Side-chain changes in a nanobody against A-type ATP synthase subunit D

The target is A-type ATP synthase subunit D from unclassified Theionarchaea: MAKVNATRMELLKLRKRVKLAKRGHKLLKDKRDELMKQFLSLIHKNRELREEIEREIVAVYQNFMAARALMSPEMLEEALMLPKTTLKVDISTSLIMSVQVPKIEVEQQGDGFISYGLYEIPSALDQSLEALSVLMPKLIRLAEMEKSLELLALEIEKTRRRVNALEYVLIPELETTARFIEMKLDEMERSSLTTLMSIMGKLREK

The starting binder is this nanobody, numbered sequentially along its chain: QVQLVESGGGLVQVGGSLRLSCVVSGSISGPYDMGWYRQAPGKRREMVADILFSGSTDYAGSVKGRFTISRDNAKKTSYLQMNNVKPEDTGVYYCRLLGDGDYWGQGTQVTVSS

The two are predicted to dock like this:
């Protein structure tokens, strides 16, 4: 808003900047709204998966507690010491609305939960470990989803600040400067007309 | 469904302090930001302060150092602490919530007298 020359060319340039800023403002508002839409869709999917996991983990917990009641701490520790199953986790990135989010690929290798010393192991431990092996990929999927939500929330935040900056700072400053230049140009025109009328009046007196 | 109720407005002397509150009722999906805006008679509505879901804050230059925005997520409430108020702070103060939608309160009048 500071020092500007009050010319018609500067007014035209400034009006073009206002128009461009308003277009950018609309585009950012549309991006904000679409990001929020994608975020809410993922939130609903995350909630569904979380509820599914919460129902399934009850069985894991109940069977594990039953196994603990039937086993000495030493027997339980020995049964779990070297699992036959490992999880291979590959982390890469994918895009949601130009936001880089994690893509986690899980490969389960081996028999999962079974280890040496299977005789004298309560079936409750086997059932708990089997349920856990089914649940583990879902837990990893949940973690992937939750990180994606976090990253989308950060992009939504950035976009909202940009919309606010345009709406409450840049566009008002440009509009105020344009109005100032318009007023100065109008005053200059009126002053010029008044001078011309005075000159014309003096010329007609003789 | 979603309603914002401002309180704490009124008359305050120059250099004094005032605390505005905004309570959110209803359900909001996803992250939401809260903010305070004001409008003096004959002027455009302007941003005073906002506080994002992350806790990050931003202030208008005219109030920076004098006003403090905060929020209590458990109570779904935003606060604007106005210290060392000036005559130019006079206006209607609006609470804004930007989340799954864009919500505004009815406004509360703040008048700074000398």

All structures and effects on binding described here are computed predictions, not measurements.

If the binder takes G to N at position 30 in CDR1 and D to E at position 50 in CDR2, predicted binding goes down sharply. In the starting design, G30 grazes the target's L40 and D50 forms a salt bridge with the target's R161. The candidate has no reliable bound pose, so its contacts cannot be read. Replacing glycine restricts the backbone, and glutamate moves the charge outward, so either could disturb the fit. The starting design stays.

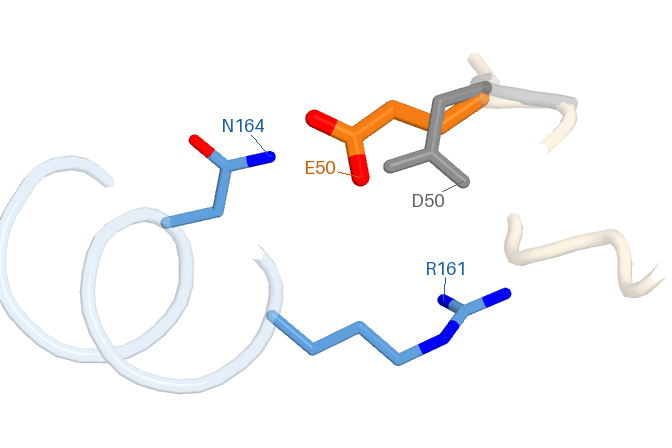
D to E at position 50, laid onto the earlier design's pose, with the old side chain gray, the new one orange and target residues R161 and N164 blue. Only one of the repeated predictions is pictured each time, with dashes for its possible hydrogen bonds; the text follows the consensus of the predictions, so the two can differ.

With S to L at position 29 and Y to W at position 32, both in CDR1, interaction with the target is predicted to be favoured. Before and after, position 29 only brushes the target's L40, and position 32 its R160. Between them, however, the binder's P31 gains a backbone hydrogen bond to that arginine. The benefit may come from how the loop sits, though neither change can be credited alone. Both are carried forward.

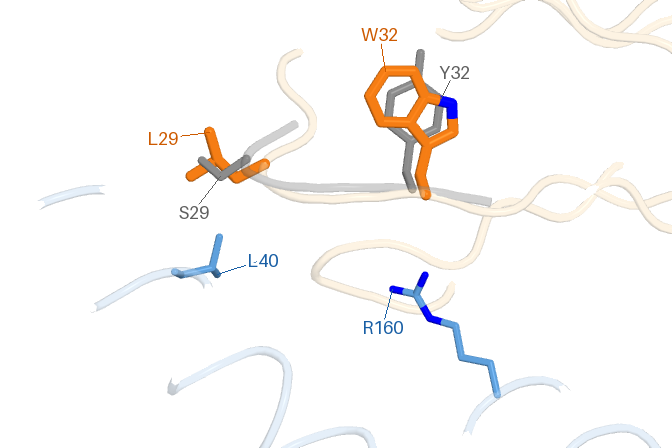
S to L at position 29 and Y to W at position 32, with target residues L40 and R160.

The predicted outcome of G to V at position 30 is a loss of binding. Glycine lightly touches the target's F39 and L40, whereas valine packs against both and against M36. Elsewhere, the binder's Y37 gains a hydrogen bond to the target's N164, but its D33 comes close to the target's like-charged E157. That repulsion, or the strain of a branched residue in glycine's place, may outweigh the added contact. G30 stays.

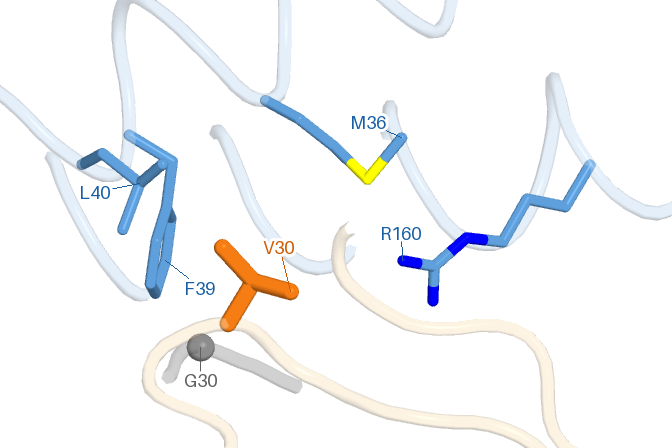
G to V at position 30, with target residues M36, F39, L40 and R160.

On this prediction, W to P at position 32 with R to F at position 96 makes binding much weaker. W32 skims the target's R160, while R96 in CDR3 hydrogen-bonds to the target's N164 despite lying near its positive R32. Phenylalanine would remove the bond along with the repulsion, and proline could distort CDR1. The candidate cannot be placed with confidence, so the cause remains open. Neither change is kept.

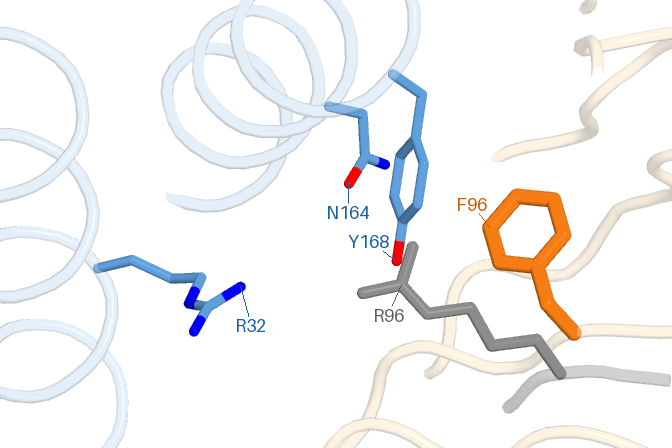
R to F at position 96, with target residues R32, N164 and Y168.

For G to W at position 30 with W to Y at position 32, we expect far weaker binding than for the best design so far. The old residues make only light contact, G30 with the target's F39 and L40 and W32 with its R160, and no dependable pose emerges for the new ones. The starting design accommodates Y32, so bulk at position 30 is the likelier problem, although it is not tested alone here. Both changes are dropped.

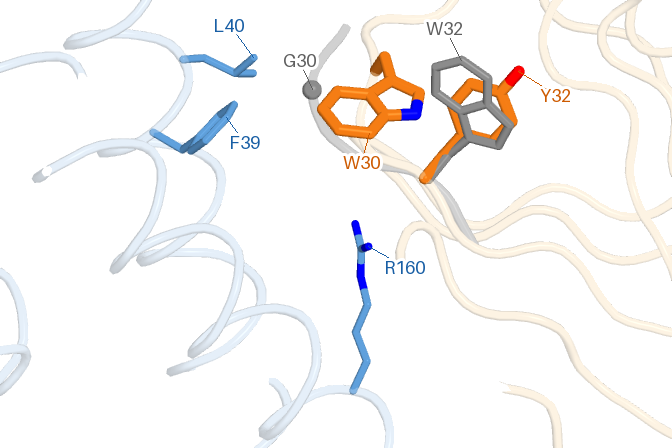
G to W at position 30 and W to Y at position 32, laid onto the earlier design's pose, with target residues F39, L40 and R160.

The candidate with L to D at position 52 and L to I at position 98 is predicted to fall far short of the best design so far. L52 in CDR2 rests against the target's E157 and R161. L98 in CDR3 lies against the target's R32 and R160, with a backbone hydrogen bond to the latter. Aspartate might repel E157, and isoleucine branches closer to the backbone than leucine, but without a credible new pose these are only possibilities. Both leucines stay.

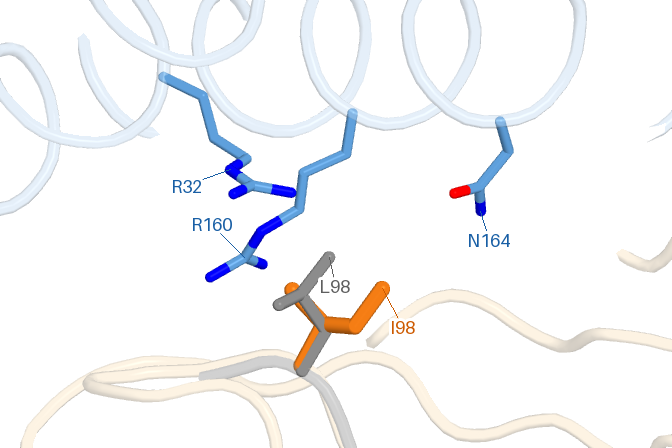
L to I at position 98, laid onto the earlier design's pose, with target residues R32, R160 and N164.

If L to S at position 52 is applied, predicted binding goes up. Serine gives up leucine's packing against the target's R161, but stays against its E157 and adds a hydrogen bond there. Nearby, the binder's S56 now bonds to that arginine through the backbone instead of the side chain. A small hydroxyl-bearing residue plausibly suits a charged carboxylate better than a hydrocarbon does. S52 joins the best design so far.

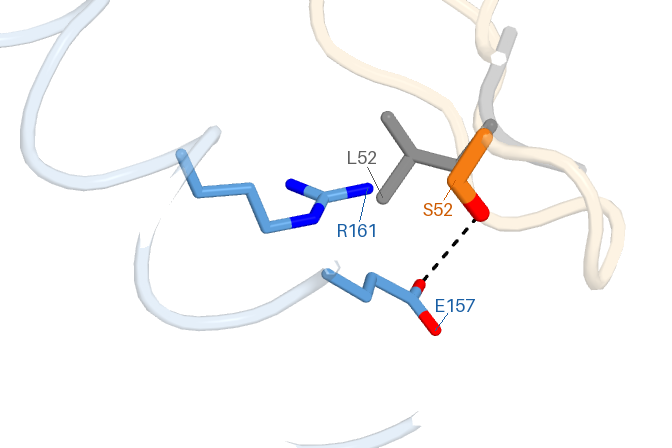
L to S at position 52, with target residues E157 and R161.

With G to F at position 30, the modelled interaction is strongly disfavoured. Where glycine just reaches the target's M36, F39 and L40, the ring presses against all three, plus I156 and R160. The binder also gains a salt bridge from D50 to the target's R161 and packing from W104 to its Y168. Yet the binder's P31, D33 and M47 lose their packing against the target's M36, R160 and Y168, respectively. The ring appears to make room by displacing established contacts, so glycine is retained.

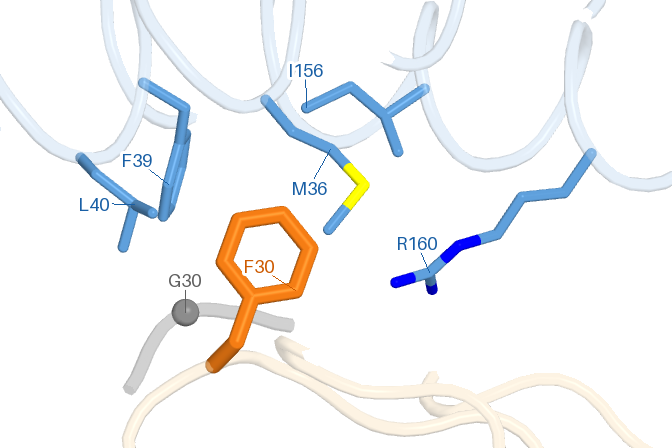
G to F at position 30, with target residues M36, F39, L40, I156 and R160.

The computed outcome of D to P at position 100 in CDR3 is essentially unchanged binding. Aspartate has marginal contact with the target's M36 and L40, and proline settles against both. A nonpolar ring suits these residues chemically, but the extra contact brings no clear benefit, and D100 stays.

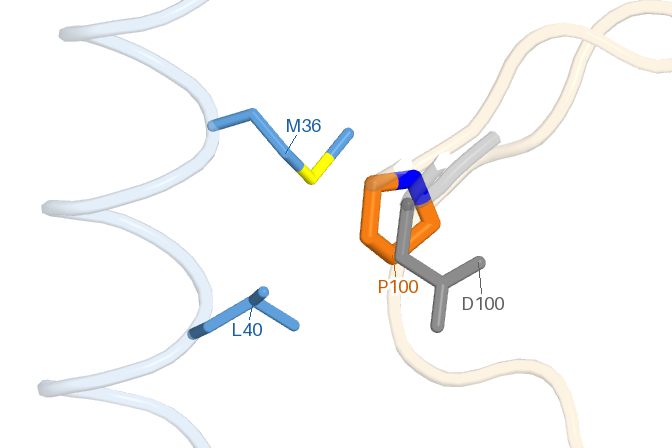
D to P at position 100, with target residues M36 and L40.

On this prediction, D to Q at position 33 with T to R at position 57 makes little difference to binding. D33 in CDR1 packs against the target's R160 and forms a salt bridge with it, while neutral glutamine only brushes R160 and N164. Position 57 in CDR2 grazes the target's R161 either way. The contacts do not explain why losing the bridge costs so little. Neither change is adopted.

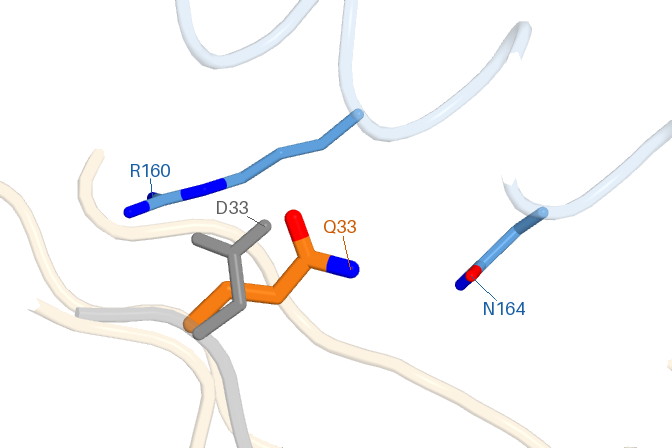
D to Q at position 33, with target residues R160 and N164.

For L to I at position 29, we expect binding on par with the best design so far. Leucine skirts the target's M36, L40 and H44, whereas isoleucine sits more firmly against L40. These similar hydrophobic residues seem interchangeable at this edge of the interface. L29 stays.

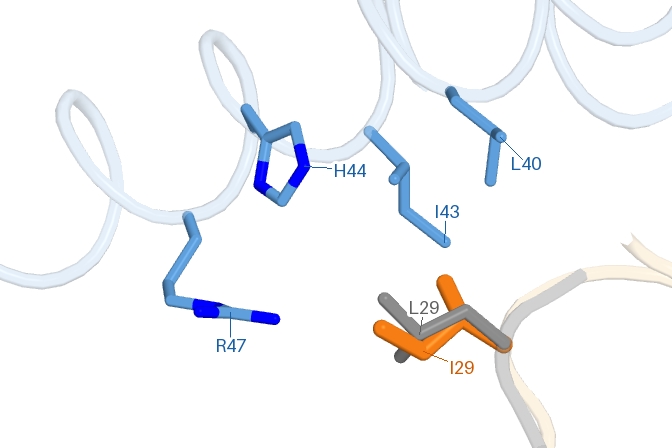
L to I at position 29, with target residues L40, I43, H44 and R47.

The candidate with S to K at position 52 is predicted to underperform the best design so far by a wide margin. Lysine lies against the target's E157 and R161 but forms no salt bridge. Serine's hydrogen bond to E157 disappears, as does the backbone bond between the binder's S56 and the target's R161. Opposite charge might look attractive beside a glutamate, but lysine is probably too long here and brings its charge near an arginine. S52 is retained.

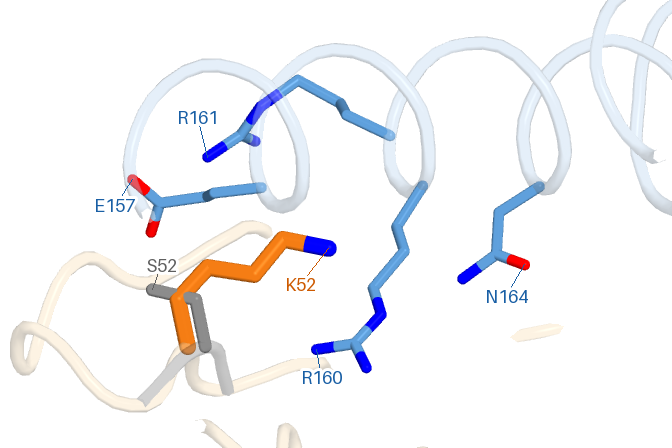
S to K at position 52, with target residues E157, R160, R161 and N164.

If the binder takes L to S at position 29 and D to E at position 58, binding is predicted to rise. D58 in CDR2, salt-bridged to the target's R161 at the start, by now hardly reaches it. Glutamate, one carbon longer, restores the bridge and packs against the arginine. The binder's S56 also gains a hydrogen bond to that residue, and its F53 packs against the target's E157. Serine at 29 keeps only faint contact with the target's L40. The new contacts point to CDR2, but the two effects are not separated. Both changes are carried forward.

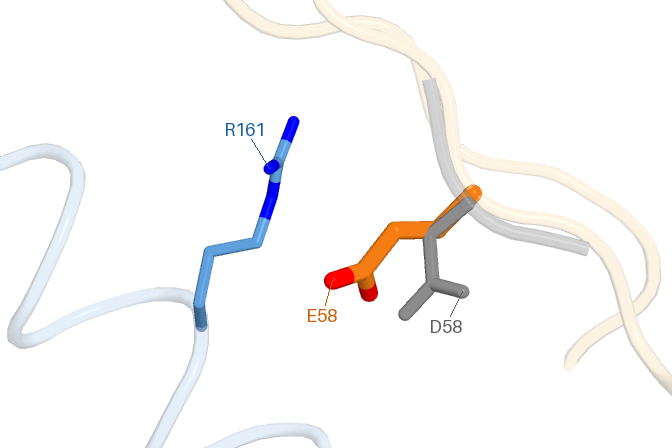
D to E at position 58, with target residue R161.

With S to Y at position 52 and S to D at position 54, the interaction is predicted to be heavily disfavoured. Both serines hydrogen-bond to the target's E157, and their replacement leaves no trustworthy pose. Tyrosine may crowd the site, while aspartate would put a negative charge beside the glutamate. Either could be responsible, and both serines stay.

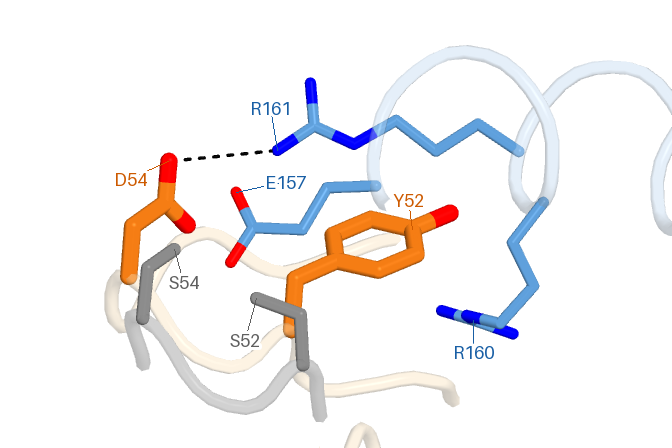
S to Y at position 52 and S to D at position 54, with target residues E157, R160 and R161.

The predicted outcome of S to L at position 56 with G to N at position 99 is about the same binding. Leucine trades serine's hydrogen bonds to the target's R161 for packing, and asparagine preserves glycine's backbone bond to the target's R160. Elsewhere in CDR3, L98 loses its own backbone bond to that residue, while D100 gains packing against the target's M36 and L40. Gains and losses may cancel, and neither change is kept.

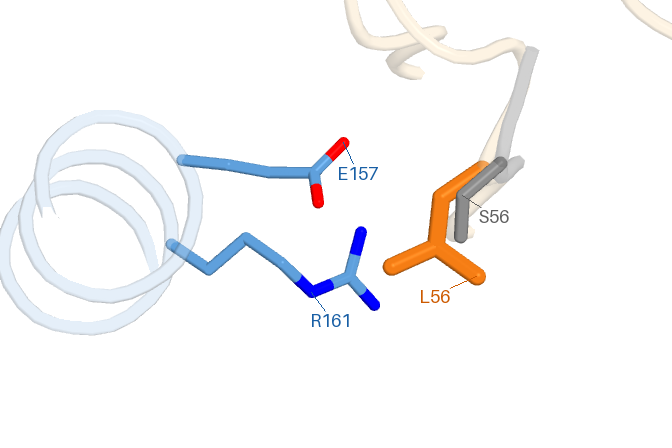
S to L at position 56, with target residues E157 and R161.

On this prediction, E to Y at position 58 leaves binding much as it is. Glutamate's packing and salt bridge with the target's R161 vanish, and tyrosine merely brushes its V169. The binder's M47 gains packing against the target's N164, which may compensate. The bridge therefore does not appear indispensable, but with no clear gain, E58 stays.

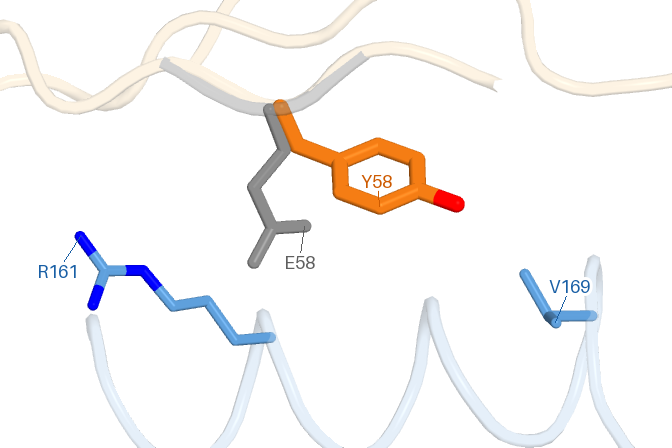
E to Y at position 58, with target residues R161 and V169.

The best design overall carries Y to W at position 32, L to S at position 52 and D to E at position 58, with position 29 back to serine. It is predicted to bind far better than the starting design, with moderate confidence in the modelled interface.

Its sequence is: QVQLVESGGGLVQVGGSLRLSCVVSGSISGPWDMGWYRQAPGKRREMVADISFSGSTEYAGSVKGRFTISRDNAKKTSYLQMNNVKPEDTGVYYCRLLGDGDYWGQGTQVTVSS

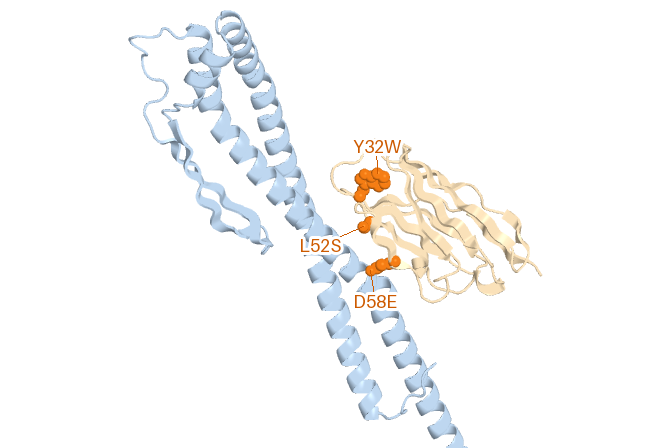
The whole final complex, with the target pale blue, the binder pale orange and the side chains that differ from the start as orange spheres.

The predictions favour a binder that meets the target's charged helical stretch at E157, R160 and R161 with well-placed polar groups. In CDR2, the clearest preference is for a small hydrogen-bonding residue at position 52. S52 and S54 bond to the target's E157, F53 packs against its A153 and E157, and S56 and E58 hold its R161. Position 58 also tolerates tyrosine, and leucine at 56 is tolerated in a paired change. The target's R160 takes backbone hydrogen bonds from the binder's P31, L98 and G99, and a seemingly replaceable salt bridge from D33. The binder's W32 belongs to a favoured pair of changes but makes little direct contact.

Around this centre, the binder's nonpolar P31 covers the target's M36 and F39, and R96 bonds to its N164. In the framework, Y37 and M47 pack against the target's Y168, and R44 pairs with its E175. None of these is changed alone, so their individual worth is uncertain. The predictions favour keeping glycine at position 30 and avoiding long or bulky residues at 52. They also warn against P32 with F96, D52 with I98, and Y52 with D54. Extra hydrophobic contact around the target's M36 and L40 brings no predicted gain by itself.